# Shaping a minibinder against a bacterial mRNA interferase

This site on a bacterial mRNA interferase poses a mixed chemical problem. Aromatic and aliphatic side chains lie beside charged and polar ones, so a binder has to cover greasy surface while finding partners for the polar groups it takes away from water.

Target sequence: MLRGQIWLYRADPTVGDEIGKTRPCVIVSNDEIGVLRLKVVVPITGWSDVFAKIPWMVRIEPTSENGLSKLSVADGFQVRSVSEQRLIKQVGTVSEETIQELGLALAVVLNI

Starting minibinder, 63 residues: SKRGPPLSEAEVRELFRLQYESIRFDGYGDAAMESFYRLALEFYPDVLSDALFAEIMRELRAQ

Folding the sequences together gives this model.
Amino acid sequence: MLRGQIWLYRADPTVGDEIGKTRPCVIVSNDEIGVLRLKVVVPITGWSDVFAKIPWMVRIEPTSENGLSKLSVADGFQVRSVSEQRLIKQVGTVSEETIQELGLALAVVLNI
Amino acid sequence: SKRGPPLSEAEVRELFRLQYESIRFDGYGDAAMESFYRLALEFYPDVLSDALFAEIMRELRAQ
Repeated sequence: MLRGQIWLYRADPTVGDEIGKTRPCVIVSNDEIGVLRLKVVVPITGWSDVFAKIPWMVRIEPTSENGLSKLSVADGFQVRSVSEQRLIKQVGTVSEETIQELGLALAVVLNI
Repeated sequence: SKRGPPLSEAEVRELFRLQYESIRFDGYGDAAMESFYRLALEFYPDVLSDALFAEIMRELRAQ
């Protein structure tokens, strides 16, 4: 589980009726912070044209390398820490350009 | 980095509807929508207001 990889993650089983549901996310945490068995991730959802105007939304076009099936967005507002046990399956890896865009999106969200 | 052009009211409504659907995956609700609104207001103060946000949330809750 490395920075820039896209993984399917499951919803927290203690919340609502979302048991068994999965969503893609991109790992954004530094690879050297593995001792806590946590990853910092940004959830991925389907694209909408309005997201092009939003500074913390990062467009991801589907590629063979990233394993996405449709035009998508990484939503920096929803950045979170998750247990590695909630990361189910690697889907692919994003480009270096997308990683740089995620850094800019998170800087907005984190006010840095 | 580039910021997008100004948002129309229609685009704001679509953005908030999509955000509302997205945050519920992990069980978040109205408090997270208020946090999202406060962040968006920093970038789009000309189109966003407490009154518009309250109207949008009333509509989303009624669905």

The binder's opening loop meets target Lys53. Its first helix runs from target Val50 and Phe51 past Asp75 to Arg23 and Arg80, and its second helix covers target Trp56 and Phe77. All structures and binding effects here are computed, and none has been measured. Each variant is built on the running best, initially the starting design, and compared with it. Substitutions are always in the binder.

## Arginine in place of Lys2, leucine in place of Ile23

Once these two substitutions are adopted, the binder is predicted to hold the target more tightly. In the opening loop, Lys2 has no settled partner, whereas Arg2 hydrogen-bonds to target Asn111. On the first helix, Leu23 keeps isoleucine's contact with target Gln78 and also reaches Phe77. Either gain could be responsible, and both substitutions enter the running best.

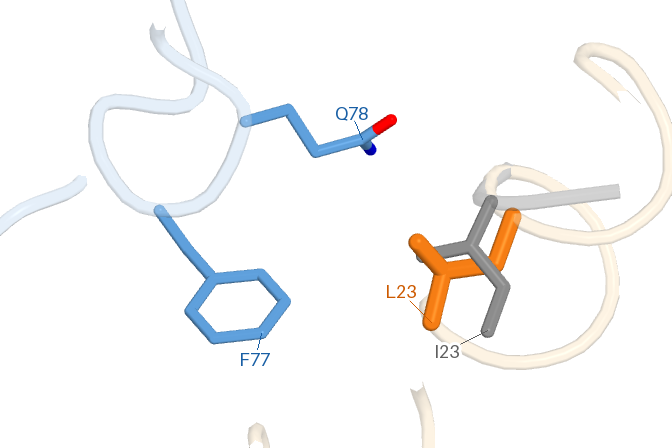
Leucine in place of Ile23 near target Phe77 and Gln78, with the old side chain gray, the new one orange and target residues blue. Here and below, any dashes link polar atoms that lie close in one sampled model; only those that persist from model to model count as bonds in the text.

## Alanine in place of Phe25

The alanine variant's predicted grip is looser than before. Phe25, on the first helix, lies against target Lys21 and Arg23, while alanine only grazes Arg23. Those charged residues have long hydrocarbon stems that a ring can cover, and losing that cover probably outweighs the new packing of binder Asp26 against target Arg23. Phe25 stays.

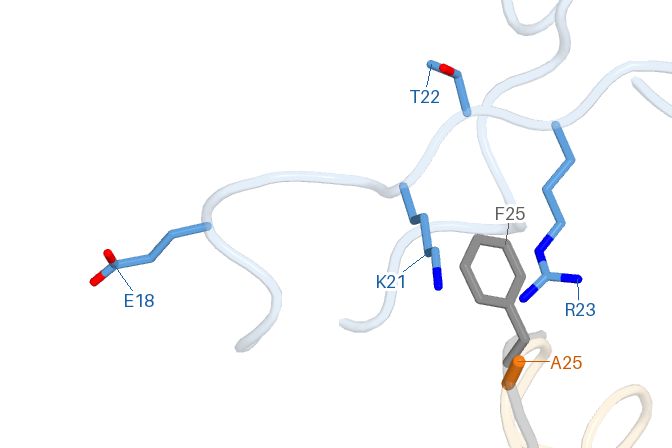
Alanine in place of Phe25, beside target Lys21, Thr22 and Arg23.

## Asparagine in place of Gln19

As a variant of the running best, the Asn19 design is a much weaker binder in the model. Gln19, on the first helix, hydrogen-bonds to target Asp75. Asparagine offers the same amide one carbon closer to the backbone, apparently too short a reach, and only brushes target Asp75, Phe77 and Gln78. Binder Arg2 also loses its bond to target Asn111.

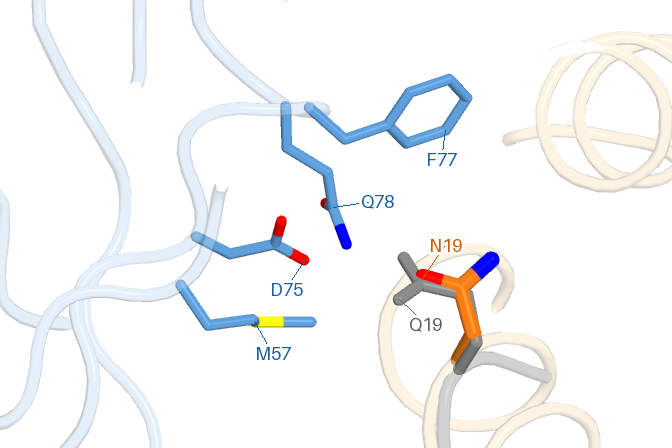
Asparagine in place of Gln19, with target Asp75, Phe77 and Gln78.

## Aspartate in place of Gln19

Aspartate here makes predicted binding much weaker. The complex cannot be placed reliably, so there are no new contacts to read. A likely cause is that a hydrogen-bond donor facing target Asp75 becomes a short acid that repels it. Gln19 is retained.

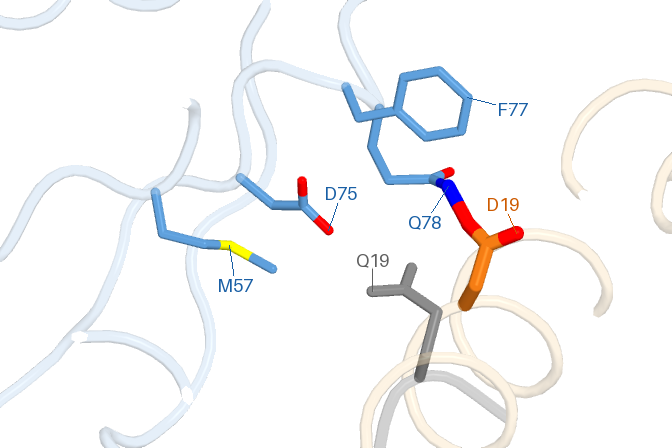
Aspartate in place of Gln19, near target Met57, Asp75 and Gln78.

## Glutamate in place of Phe25, histidine in place of Tyr44

This pair is worth a look, because it is predicted to impair binding severely. Glu25 still touches target Lys21 and swaps the ring's packing on Arg23 for a salt bridge. In a binder loop, Tyr44 bonds to the backbone of target Lys53 and rests on Ile54, but the shorter histidine hardly reaches either. The salt bridge evidently cannot rescue the pair, though the cost of each substitution is unknown.

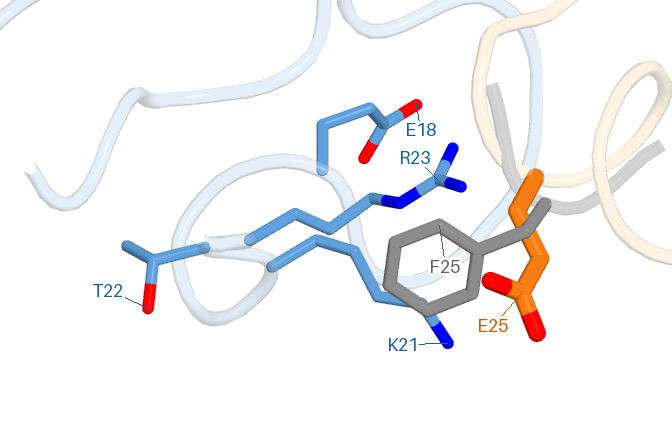
Glutamate in place of Phe25, beside target Lys21 and Arg23.

## Tryptophan in place of Phe36

Once tryptophan takes this second-helix position, the binder is expected to bind far more loosely. Both rings contact target Trp56 and Phe77. Elsewhere, binder Leu23 loses target Phe77, while binder Asp26 gains packing against target Arg23. The larger ring may disturb the fit of the helices, but these shifts hardly explain so large a loss.

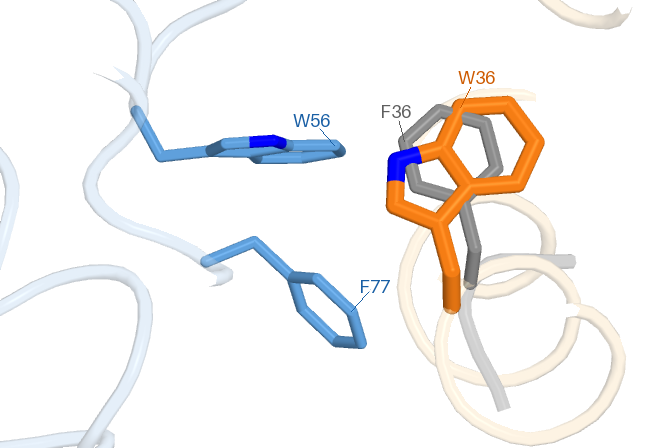
Tryptophan in place of Phe36, with target Trp56 and Phe77.

## Glutamine in place of Ser22, glutamate in place of Phe25

This variant's modelled grip is much looser than before. Ser22, on the first helix, hydrogen-bonds to target Arg23 and Gln78, and the longer glutamine gives these up for Thr45. Glu25 replaces ring packing with salt bridges to target Lys21 and Arg23, and binder Asp26 loses its bond to target Tyr9. Exposed salt bridges often yield little because water competes for the charges, which may be why they fail to compensate. Neither substitution is kept.

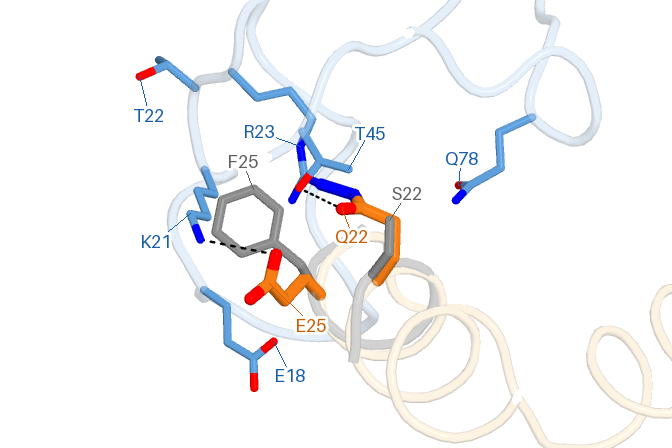
Glutamine in place of Ser22 and glutamate in place of Phe25, among target Lys21, Arg23, Thr45 and Gln78.

## Lysine in place of Gln19

As a variant of the running best, the Lys19 design is a stronger predicted binder. The hydrogen bond to target Asp75 becomes a salt bridge, and lysine also lies along Phe77 and bonds to Gln78. Length and positive charge together seem to suit this spot, consistent with the asparagine and aspartate results.

Binder Ser22 and Asp26 also gain hydrogen bonds to target Gln78, although binder Arg2 and Leu23 let go of target Asn111 and Phe77, respectively. Lys19 joins the running best.

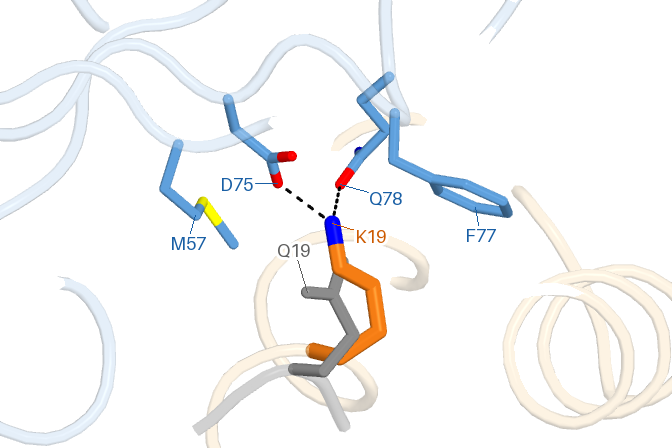
Lysine in place of Gln19, with target Asp75, Phe77 and Gln78.

## Leucine in place of Phe36

Leucine here makes computed binding much weaker, although it touches target Trp56 and Phe77 as phenylalanine does. Binder Lys19 shifts its packing from target Phe77 to Met57 and Asp75, and binder Leu23 regains target Phe77. Taken with the tryptophan result, this suggests that the position needs a flat ring of phenylalanine's size.

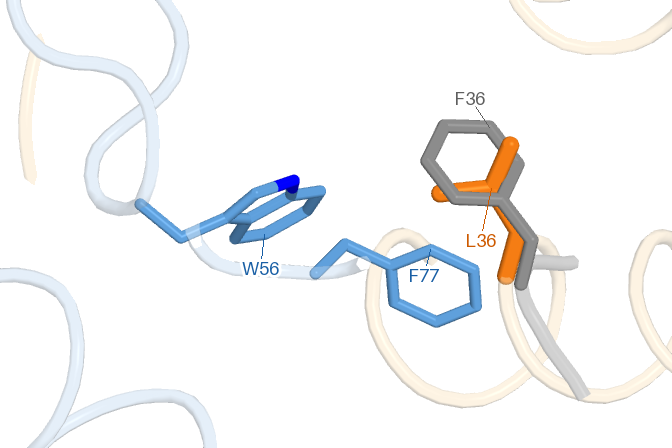
Leucine in place of Phe36, with target Trp56 and Phe77.

## Methionine in place of Leu18

This substitution deserves attention, because it sharply impairs predicted binding. Leu18, on the first helix, rests on target Phe51, and methionine keeps that contact while adding Ser48. The contacts do not explain the loss, though ordering a more flexible side chain may cost something. Leu18 stays.

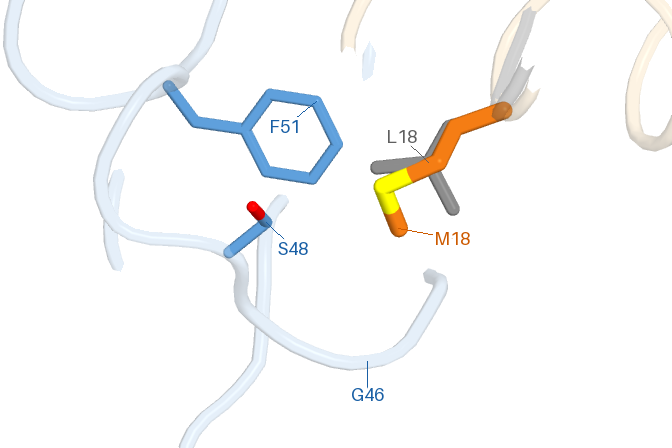
Methionine in place of Leu18, near target Ser48 and Phe51.

## Phenylalanine in place of Leu15, arginine in place of Asp26

With both first-helix substitutions made, the binder is predicted to bind far more loosely, and no dependable arrangement emerges. In the running best, Leu15 nestles among target Val50, Phe51 and Ile54, while Asp26 bonds to target Tyr9 and Gln78 and pairs with Arg23 and Arg80. A ring could crowd the first site, and a positive charge could be repelled at the second. The two effects cannot be separated.

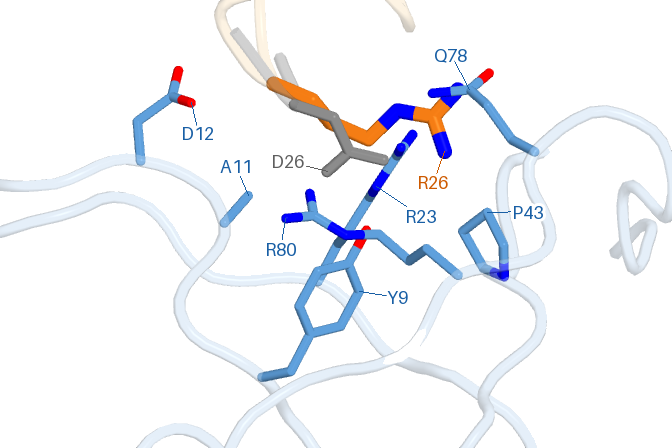
Arginine in place of Asp26, laid onto the earlier design's pose near target Tyr9, Arg23 and Arg80.

## Glutamine in place of Glu11, tryptophan in place of Phe25

This variant's computed grip is looser than before. On the first helix, Gln11 stays against target Val50 but reduces glutamate's salt bridge with Lys53 to a hydrogen bond. Trp25 covers the same target residues as Phe25 does here: Tyr9, Ala11, Lys21, Thr22 and Arg23. The lost charge is a plausible cause, but the bulkier ring may contribute.

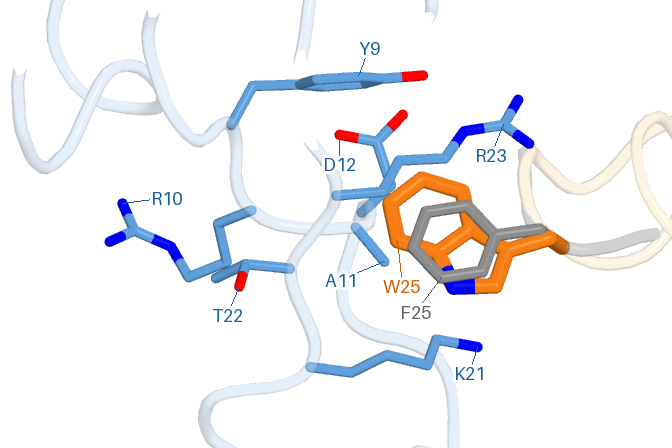
Tryptophan in place of Phe25, among target Tyr9, Ala11, Lys21, Thr22 and Arg23.

## Tryptophan in place of Glu11

As a variant of the running best, the Trp11 design is expected to be a much weaker binder. Tryptophan packs against target Val50 and Ile54 and bonds to the Val50 backbone, but the salt bridge to Lys53 disappears. Binder Pro5, Pro6 and Leu7 all lose hold of that lysine too. Glu11 may therefore help position target Lys53 for the opening loop, and it stays.

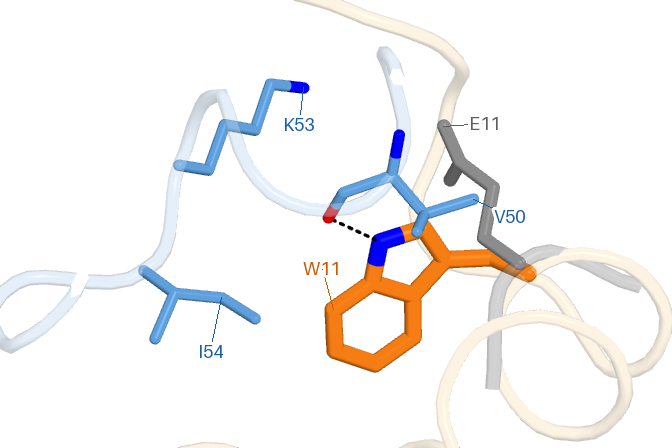
Tryptophan in place of Glu11, with target Val50, Lys53 and Ile54.

## Glutamate in place of Leu39

Glutamate here makes predicted binding much weaker and leaves the binder's placement uncertain. Leu39, on the second helix, sits against target Trp56 and Phe77. A carboxylate would probably have to shed water against those rings with no opposite charge to repay it.

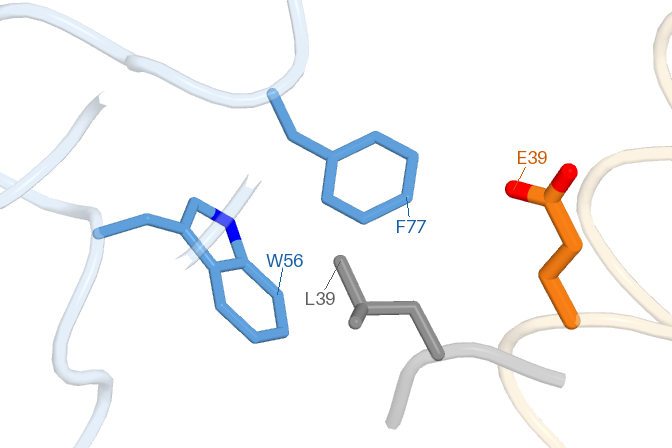
Glutamate in place of Leu39, beside target Trp56 and Phe77.

## Phenylalanine in place of Leu39

Phenylalanine at the same position is worth a look, because it improves modelled binding. It keeps leucine's contacts with target Trp56 and Phe77 and extends to Val109, while binder Tyr44 gains contact with target Trp56. The ring seems to fill this nonpolar patch more completely, a reading that also fits the glutamate result. Phe39 is carried forward.

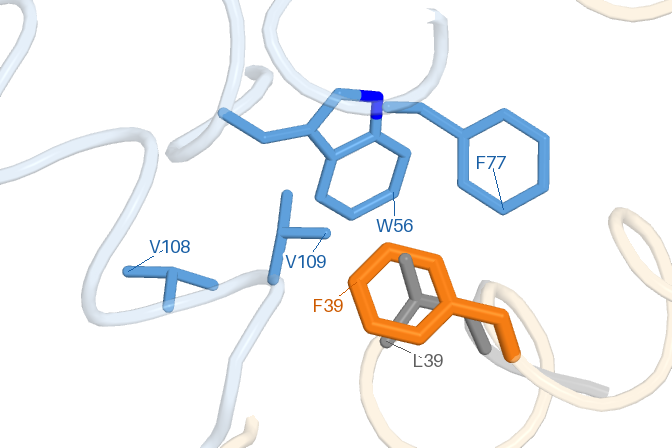
Phenylalanine in place of Leu39, with target Trp56, Phe77 and Val109.

## Glutamine in place of Ser22, phenylalanine in place of Tyr28

Once this pair is introduced, the binder is predicted to bind far more loosely. Gln22 abandons serine's bonds to target Arg23 and Gln78 and simply leans on Thr45. Binder Lys19 loses target Phe77 and Gln78, and binder Glu14 loses its bond to target Ser48. Either ring at loop position 28 only skims the target, so suspicion falls on Gln22, although it is never tested alone.

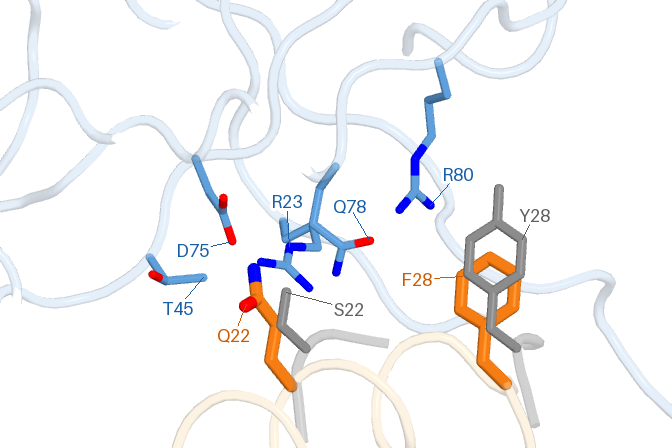
Glutamine in place of Ser22 and phenylalanine in place of Tyr28, near target Arg23, Thr45, Gln78 and Arg80.

## Asparagine in place of Glu11, tryptophan in place of Phe43

This variant's predicted grip is looser than before. Asn11 keeps target Val50 but loses Lys53, as do binder Pro6 and Leu7. On the second helix, Trp43 covers target Pro55, Trp56 and Val108 just as phenylalanine does. Binder Phe25 and Asp26 gain contacts, but the release of target Lys53 may outweigh them. A cost from Trp43 cannot be excluded.

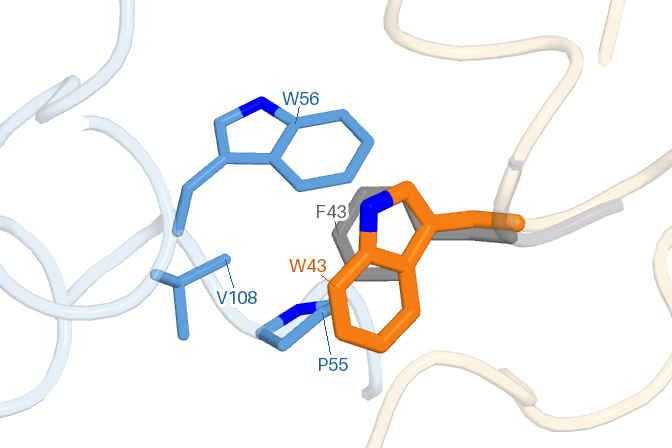
Tryptophan in place of Phe43, with target Pro55, Trp56 and Val108.

## Tryptophan in place of Leu7, threonine in place of Asp26

As a variant of the running best, this design is a much weaker predicted binder, with no trustworthy bound structure. Leu7, in the opening loop, lies against target Lys53 and Ile54, where tryptophan may not fit. Neutral threonine cannot reproduce Asp26's salt bridges to target Arg23 and Arg80. Either could do the damage, and neither is kept.

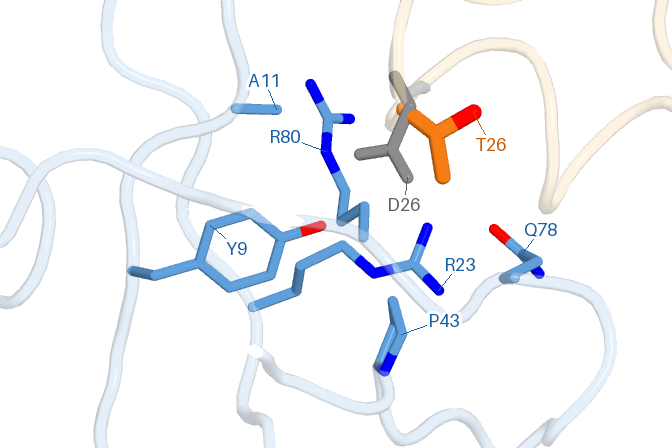
Threonine in place of Asp26, near target Tyr9, Arg23, Gln78 and Arg80.

## The resulting design and what the target wants

The overall best carries Arg2, Lys19, Leu23 and Phe39. It is predicted to bind far more strongly than the starting design, through a confidently modelled interface.

Final sequence: SRRGPPLSEAEVRELFRLKYESLRFDGYGDAAMESFYRFALEFYPDVLSDALFAEIMRELRAQ

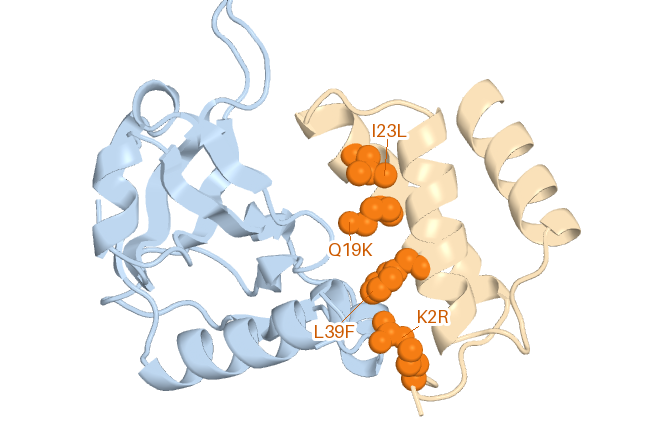
The whole final complex, with the target pale blue, the binder pale orange and side chains that differ from the start as orange spheres.

Along the binder's first helix, the predictions favor polar side chains matched in both charge and reach: glutamate at 11 for target Lys53, lysine at 19 for target Asp75, a small serine at 22 for target Arg23 and Gln78, and aspartate at 26 for target Arg23 and Arg80. Among these, they favor leucines at 15 and 18 against target Phe51, and phenylalanine at 25 across target Lys21 and Arg23. The evidence for positions 15, 22 and 26 comes only from paired substitutions, as does that for binder Arg2 and Leu23.

On the second helix, the predictions favor phenylalanines at 36, 39 and 43 over the patch around target Trp56 and Phe77. They disfavor acids facing that patch or target Asp75, substitutions that release target Lys53, and resizing a residue that already fits, such as binder Phe36. Extra bulk is favored at position 39, where it reaches new nonpolar surface and leaves the surrounding contacts intact.